Binder variants against a cupin domain-containing protein from Terriglobus

Target sequence: MKYLFGATFALAVVASPLVAQTAVPPSDMVTAATLRSTGDDLLKQARASKDGIAFKVLLTRPDGAEQLAVRVKSGQGEWHQDFADVLIGLEGEAEVVTGGTVVNAKDTAPGEKRGDSVSGGKRQPFHAGDAIRIEPGTPHQMILKPGSTFRYFVVKVRAK

Starting minibinder sequence: MLSAKQILDKAVAYQNSPELVPKEEVEQLFKEIKEFKEAQPDEKDAIAFMYMLASMVQYKVKQ

Computed backbone of the complex, before any changes:
Amino acid sequence: MKYLFGATFALAVVASPLVAQTAVPPSDMVTAATLRSTGDDLLKQARASKDGIAFKVLLTRPDGAEQLAVRVKSGQGEWHQDFADVLIGLEGEAEVVTGGTVVNAKDTAPGEKRGDSVSGGKRQPFHAGDAIRIEPGTPHQMILKPGSTFRYFVVKVRAK
Amino acid sequence: MLSAKQILDKAVAYQNSPELVPKEEVEQLFKEIKEFKEAQPDEKDAIAFMYMLASMVQYKVKQ
């Protein structure tokens, strides 16, 4: 009833449809419960995958994206021209290698290289609760011991 | 032509089950990304994410 005039002024219906279709909320929380249930699902998928990884893109924005990843095996060597990675450990243990050279590198897409591993560089323990920022153009690899698992949150940040 | 969300969802699904993905489907994914880029070149962030995800699938399938 108070929106009788607001609804008539809601020519907003006309002004709002494009905003509603493309607008994102001012905030968008991924709860711990959602991370847990999604992570459990991804763990099943990672175990069924030959590469031992599964991930889900939780949301995207013009300046980045948020992803949840679960690994049961070591990853590829990775190189991104157009993104920094912020990795936040959630559960389990891994090591992260940054710098050095992508071994057997292939240009897999514009701005992307991948290979079997990273040789050289700095190898660091990476635990639940740790965070690391990996700058664009920095080779990196996640390393897991056989039989271990690792869950982590990823913020992709667009390089300018 | 697929939307950005459809392309991204496809790339993630392929990455999560790469042993089930024929090379022809990966080739089609790259074609769809190229078509999207040609139709919507101002969507630079979406295009960059599409290629980043697709590169992971491409490397796995080429092995």

All structures and outcomes here are computed rather than measured, with each design judged at its predicted binding interface.

1. How does N16→W, in the binder's first helix, compare with the starting design? It ranks lower, so the start remains the current lead. Binder N16 hydrogen-bonds to the target's Q45 and F55 backbone and rests against target A54. With tryptophan, the binder can no longer be placed reliably. A bulky ring probably cannot stand in for a small amide at this polar contact.

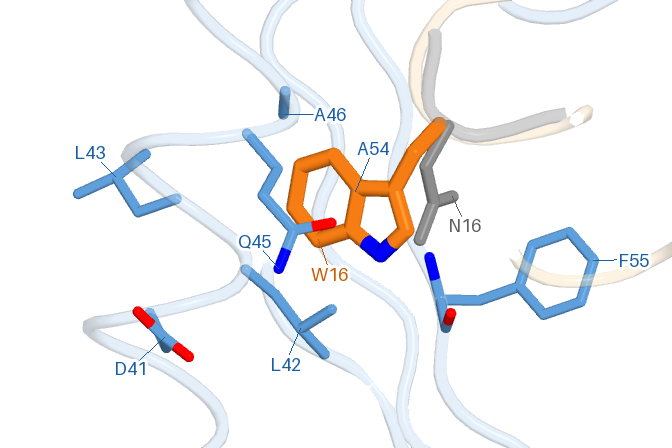
N16→W is laid onto the earlier pose near target Q45, A54 and F55, with the old side chain gray, the new one orange and target residues blue. Here and below, any dashes link polar atoms that lie close in one sampled model; the discussion ignores those that don't recur across predictions.

2. What does Y51→I do in the binder's third helix? The mutation is computed to be unfavorable and is dropped. The tyrosine lies against target A109 and P110, whereas the isoleucine design has no dependable predicted pose. Aromatic rings often stack well on proline, and a shorter, branched side chain may not cover the same surface.

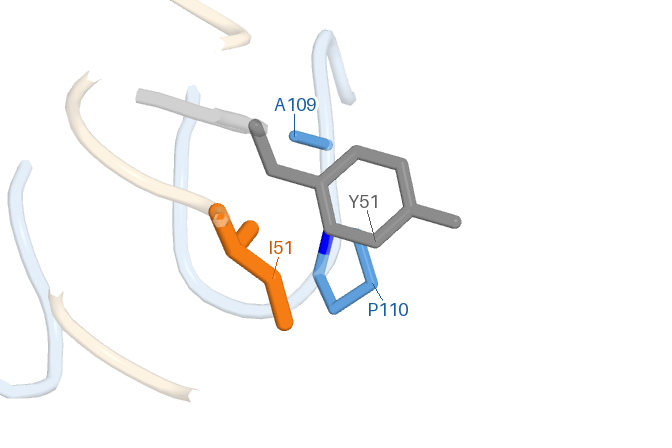
Y51→I is shown beside target A109 and P110.

3. Does adding a hydroxyl in the second helix, through F30→Y, change the ranking? It stays about the same, and F30 is retained. Both rings touch target A109, and tyrosine adds a hydrogen bond to the backbone of target T108. The binder also shifts: its N16 trades the backbone of target F55 for that of V57, and its S55 loses a hydrogen bond to target E112. The gains and losses may simply cancel.

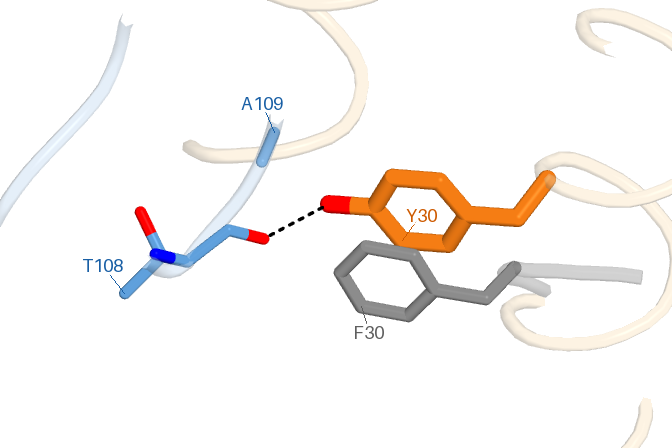
F30→Y is shown with target T108 and A109.

4. Where does A48→G, in the third helix, place the design? It ranks lower than the current lead. The methyl group of binder A48 touches target F83, and without it the binder's placement becomes uncertain. Glycine both removes a hydrophobic contact and tends to loosen helices, and either effect could be responsible.

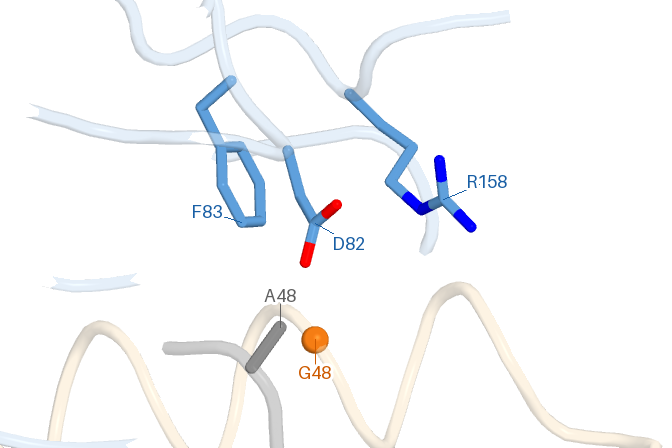
A48→G appears near target D82, F83 and R158.

5. What follows from P18→K, in the loop after the first helix? The design ranks far higher and becomes the current lead. Proline only grazes target S49, while lysine forms a salt bridge with target D41. The binder shifts, bringing its Q15 against target V57 and its N16 against target K56, and N16 moves its backbone-directed hydrogen bond from target F55 to V57. The new salt bridge need not be the cause of the gain, since removing a rigid proline may itself let the loop and neighboring helix settle better.

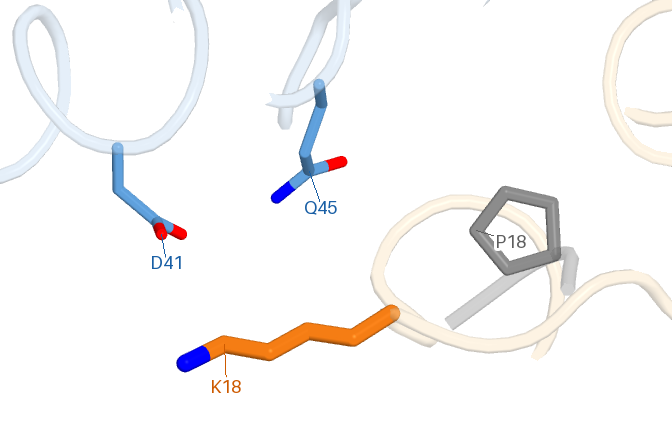
P18→K is shown near target D41 and Q45, with the old binder laid onto the new pose.

6. How does S55→F fare in the third helix? It is computed to be strongly unfavorable, and serine stays. Binder S55 nestles against target T108 and E112 and hydrogen-bonds to target R114. The phenylalanine design yields no trustworthy pose, which suggests that this polar site has little room for a large nonpolar ring.

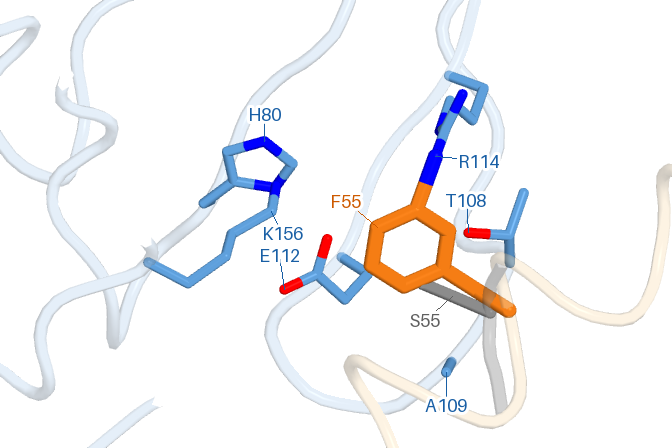
S55→F is shown among target H80, T108, E112 and R114.

7. What happens when Y59→F removes a hydroxyl near the end of the third helix? The design ranks lower and is set aside. The ring still touches target D51, I53, F55, Q76 and R114, but the hydrogen bonds to Q76 and R114 are gone. Binder S55 also loses its bond to target R114. Because the ring keeps its neighbors, the missing polar network is the likely cost.

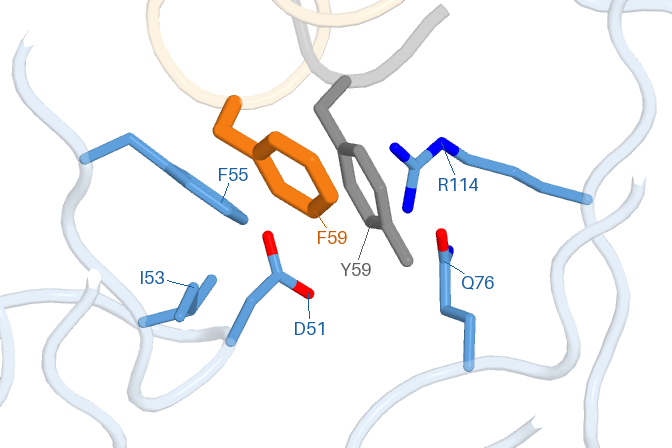
Y59→F is shown with target D51, I53, F55, Q76 and R114.

8. How does the design rank with M56→V, one turn earlier in that helix? It ranks lower, leaving the current lead unchanged. Methionine reaches both F55 and Q67 on the target, while valine reaches only F55. The position seems to need a long, flexible side chain, and valine's weaker preference for helices may add to the penalty.

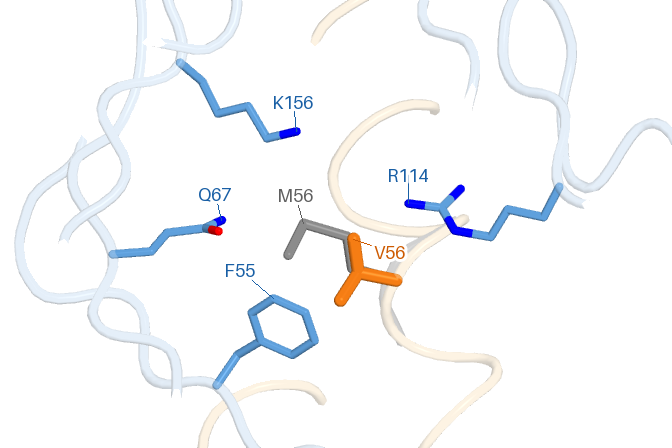
M56→V appears near target F55, Q67, R114 and K156.

9. What is the effect of placing an acid in the third helix with Y51→E? The change is computed to be unfavorable and is not kept. Glutamate still touches target P110 but gives up A109. Elsewhere, binder Q15 loses its packing against target F55, as does binder D45 against target R158. A charged, flexible chain is probably a poor substitute for a broad ring on this nonpolar patch.

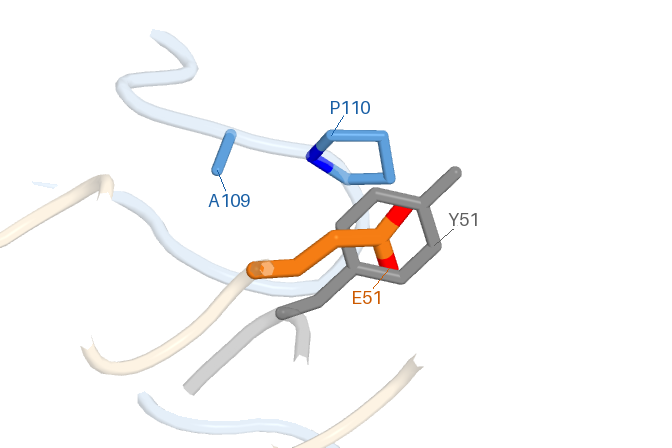
Y51→E is shown beside target A109 and P110.

10. How does D45→F, early in the third helix, compare with the current lead? It ranks lower, so aspartate stays. Binder D45 forms a salt bridge with target R158. Phenylalanine touches a wider area, spanning target P62, D63, F83 and R158, but cannot offer the arginine an opposite charge. The extra packing apparently does not repay the lost ion pair.

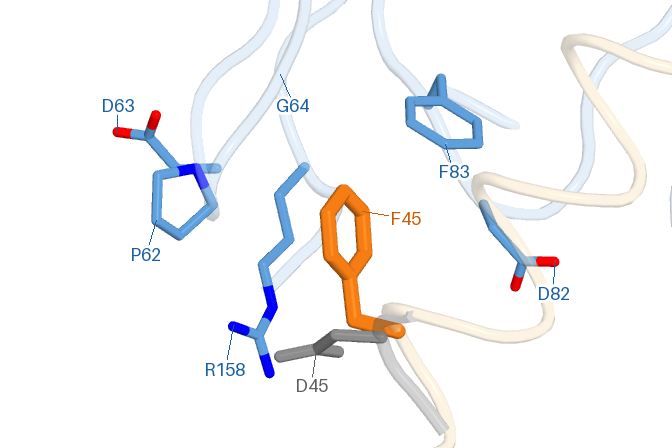
D45→F is shown near target P62, D63, F83 and R158, with the old binder laid onto the new pose.

11. What does the branched side chain of S55→I do? The design ranks far lower and is discarded. As with phenylalanine, the binder has no reliable placement. Isoleucine is bulkier than serine and cannot hydrogen-bond to target R114. Together, these mutations point to a need for a small polar residue beside target T108 and E112, though they do not separate size from polarity.

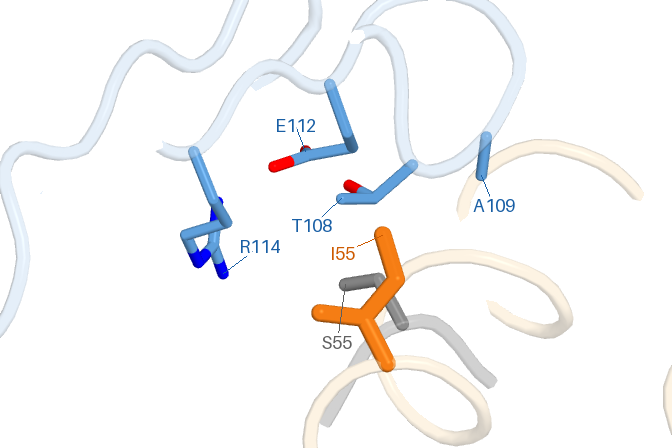
S55→I is shown among target T108, A109, E112 and R114.

12. What comes of reversing the charge in the binder's loop with K18→E? The ranking is essentially unchanged, and the current lead keeps K18. The salt bridge to target D41 disappears, glutamate only brushes target Q45, and binder Q58 loses contact with target T108. Since opposite charges do about equally well, the large gain in design 5 probably owes more to removing proline than to pairing with target D41.

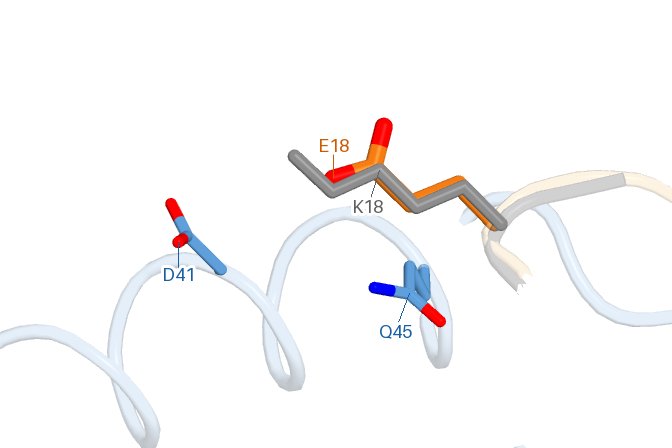
K18→E appears near target D41 and Q45.

13. Where does F49→L, in the third helix, place the design? It ranks higher and becomes the current lead, which now carries P18→K/F49→L. Phenylalanine touches target T60, G64, A65 and F83, while leucine keeps only F83. Binder D45 also stops packing against target R158, although their salt bridge remains. These contacts do not explain the gain; perhaps the smaller side chain fits with less strain.

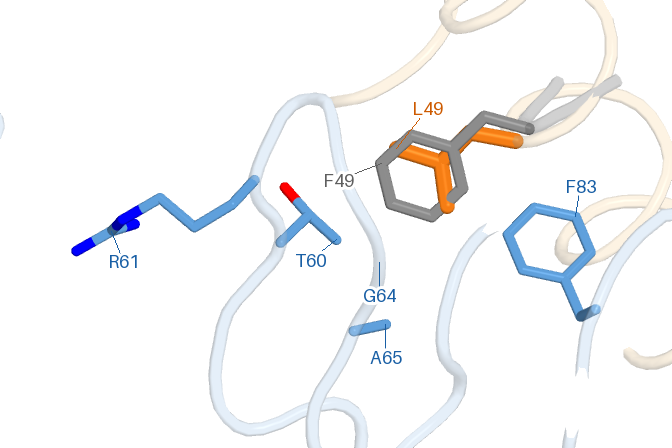
F49→L is shown with target T60, G64, A65 and F83.

14. Does shortening an acid in the second helix, through E27→D, alter the outcome? The design ranks about level with the current lead, which keeps E27. Neither side chain makes a lasting contact with the target. A change that preserves charge away from the interface presumably has little to act on.

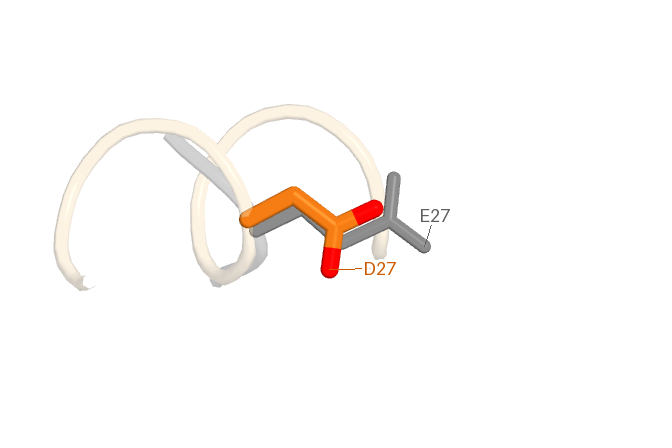
E27→D is shown with no target residue close enough to draw.

15. How does V12→W fare in the first helix? It is computed to be unfavorable, and valine stays. Binder V12 rests on target V57. Tryptophan keeps that contact, hydrogen-bonds to the same residue's backbone and reaches target P17. Binder L49 and L53 gain contacts with target P62 and V57, respectively, while binder M52 loses target E112. The added contacts leave the drop unexplained, though fitting so large a ring may strain the interface.

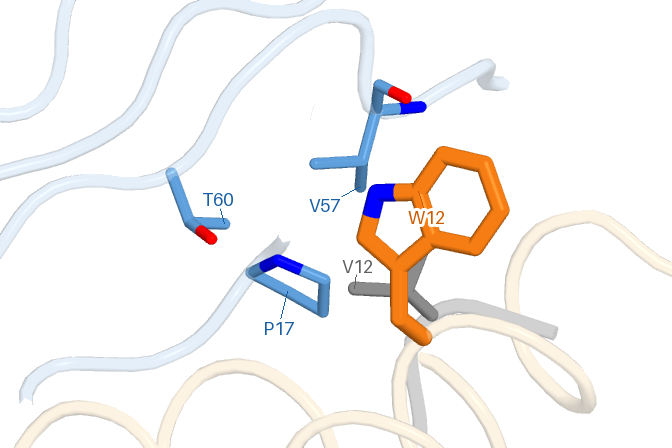
V12→W appears near target P17, V57 and T60.

16. What does Y51→I do now that the binder carries K18 and L49? It again ranks lower and is dropped. This time a pose is available, with isoleucine touching target P110 but not A109. Binder M52 loses target E112, and binder S55 loses both its contact with target T108 and its hydrogen bond to target R114. The tyrosine may therefore help seat this whole stretch of helix.

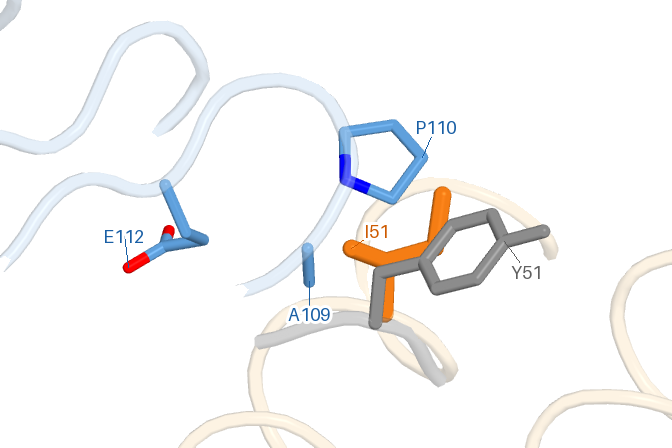
Y51→I is shown with target A109, P110 and E112.

17. What is the result of N16→M in the first helix? The design ranks far lower, so asparagine is retained. In the current lead, N16 lies against target K56 and V57 and hydrogen-bonds to the V57 backbone. Methionine keeps only the contact with target K56. Losses spread further: binder Q15 leaves target V57, binder S55 loses its bond to target R114, and binder Y59 no longer packs against target Q76. Along with design 1, this suggests that the amide anchors the binder to the target's strand.

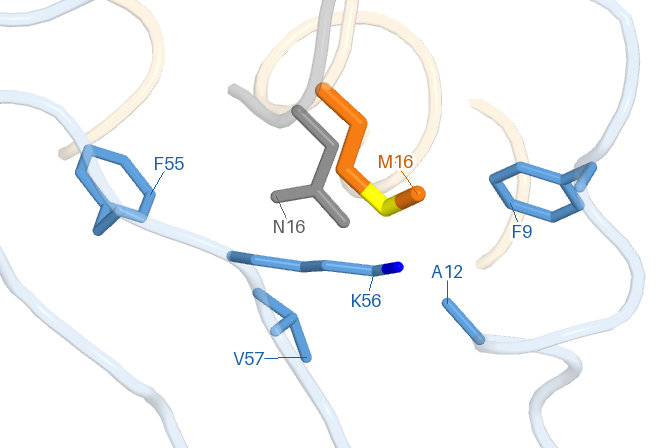
N16→M is shown near target F55, K56 and V57.

18. How does D45→F rank with leucine now at binder position 49? It ranks far lower, and the current lead stands. Here aspartate forms salt bridges with target R158 and K160. Phenylalanine merely leans on target R158, and binder A48 loses its own contact with that arginine. The drop in both backgrounds supports a preference for negative charge opposite this basic patch.

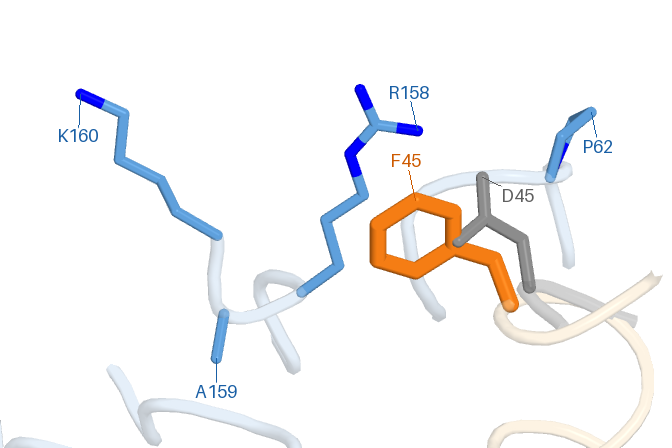
D45→F appears with target P62, R158, A159 and K160.

19. What does Q15→V do in the first helix? It is computed to be favorable, and the design becomes the current lead. Glutamine touches target F55 and V57 and hydrogen-bonds to the F55 backbone, whereas valine touches only V57. Elsewhere, the backbone of binder K44 gains a hydrogen bond to target R158, binder S55 gains one to target T108, and binder M52 loses contact with target E112. The benefit may come from a compact nonpolar contact with target V57, from those distant bonds, or from both.

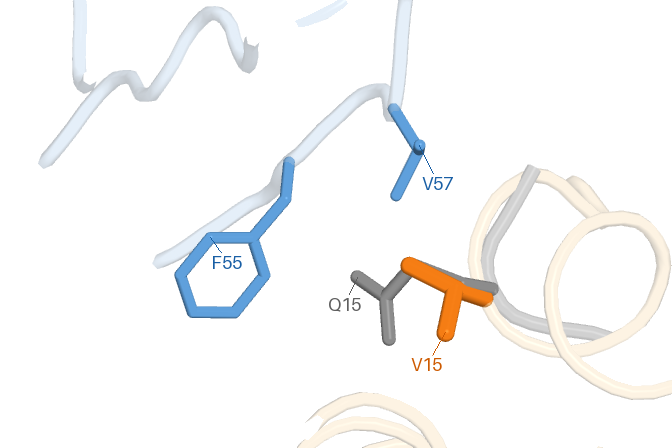
Q15→V is shown beside target F55 and V57.

The best design overall is design 19, which carries Q15→V/P18→K/F49→L. It ranks far higher than the start, and its interface is predicted with confidence.

Final sequence: MLSAKQILDKAVAYVNSKELVPKEEVEQLFKEIKEFKEAQPDEKDAIALMYMLASMVQYKVKQ

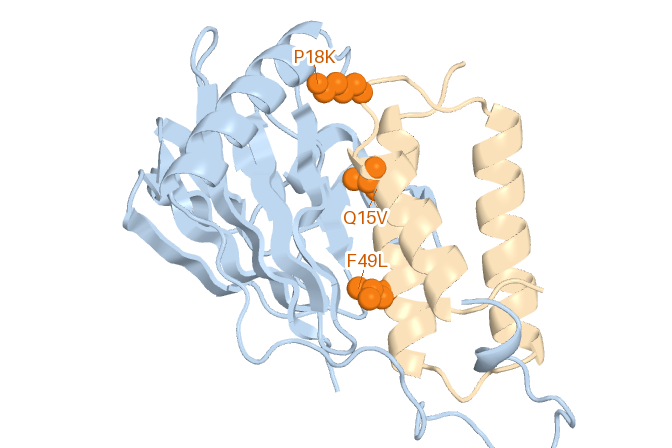
The whole final complex is shown with the target pale blue, the binder pale orange and the side chains that differ from the start as orange spheres.

Against this target, the predictions favor a binder whose first helix meets the strand around target V57. That means compact nonpolar side chains at binder positions 12 and 15, and an asparagine at 16 to hydrogen-bond to the strand's backbone. At binder position 18, lysine and glutamate serve about equally, and proline is the residue to avoid.

The third helix carries most of the modelled interface. The predictions favor an acidic binder D45 facing target R158, with binder A48 and a moderately sized L49 against target F83. Binder Y51 supplies a ring over target A109 and P110, and binder M56 has the length to reach target F55 and Q67. Hydroxyls are favored around target R114: a small binder S55 that also bonds to target T108, and a binder Y59 that also bonds to target Q76.

The predictions disfavor large hydrophobic replacements at the binder's polar positions 16, 45 and 55 most strongly. They also argue against tryptophan at 12, glycine at 48, losing the ring at 51, shortening 56 and removing the hydroxyl at 59. Touching more of the target is no guarantee of a higher rank, and the favored side chains are those whose size and polarity match the surface they face.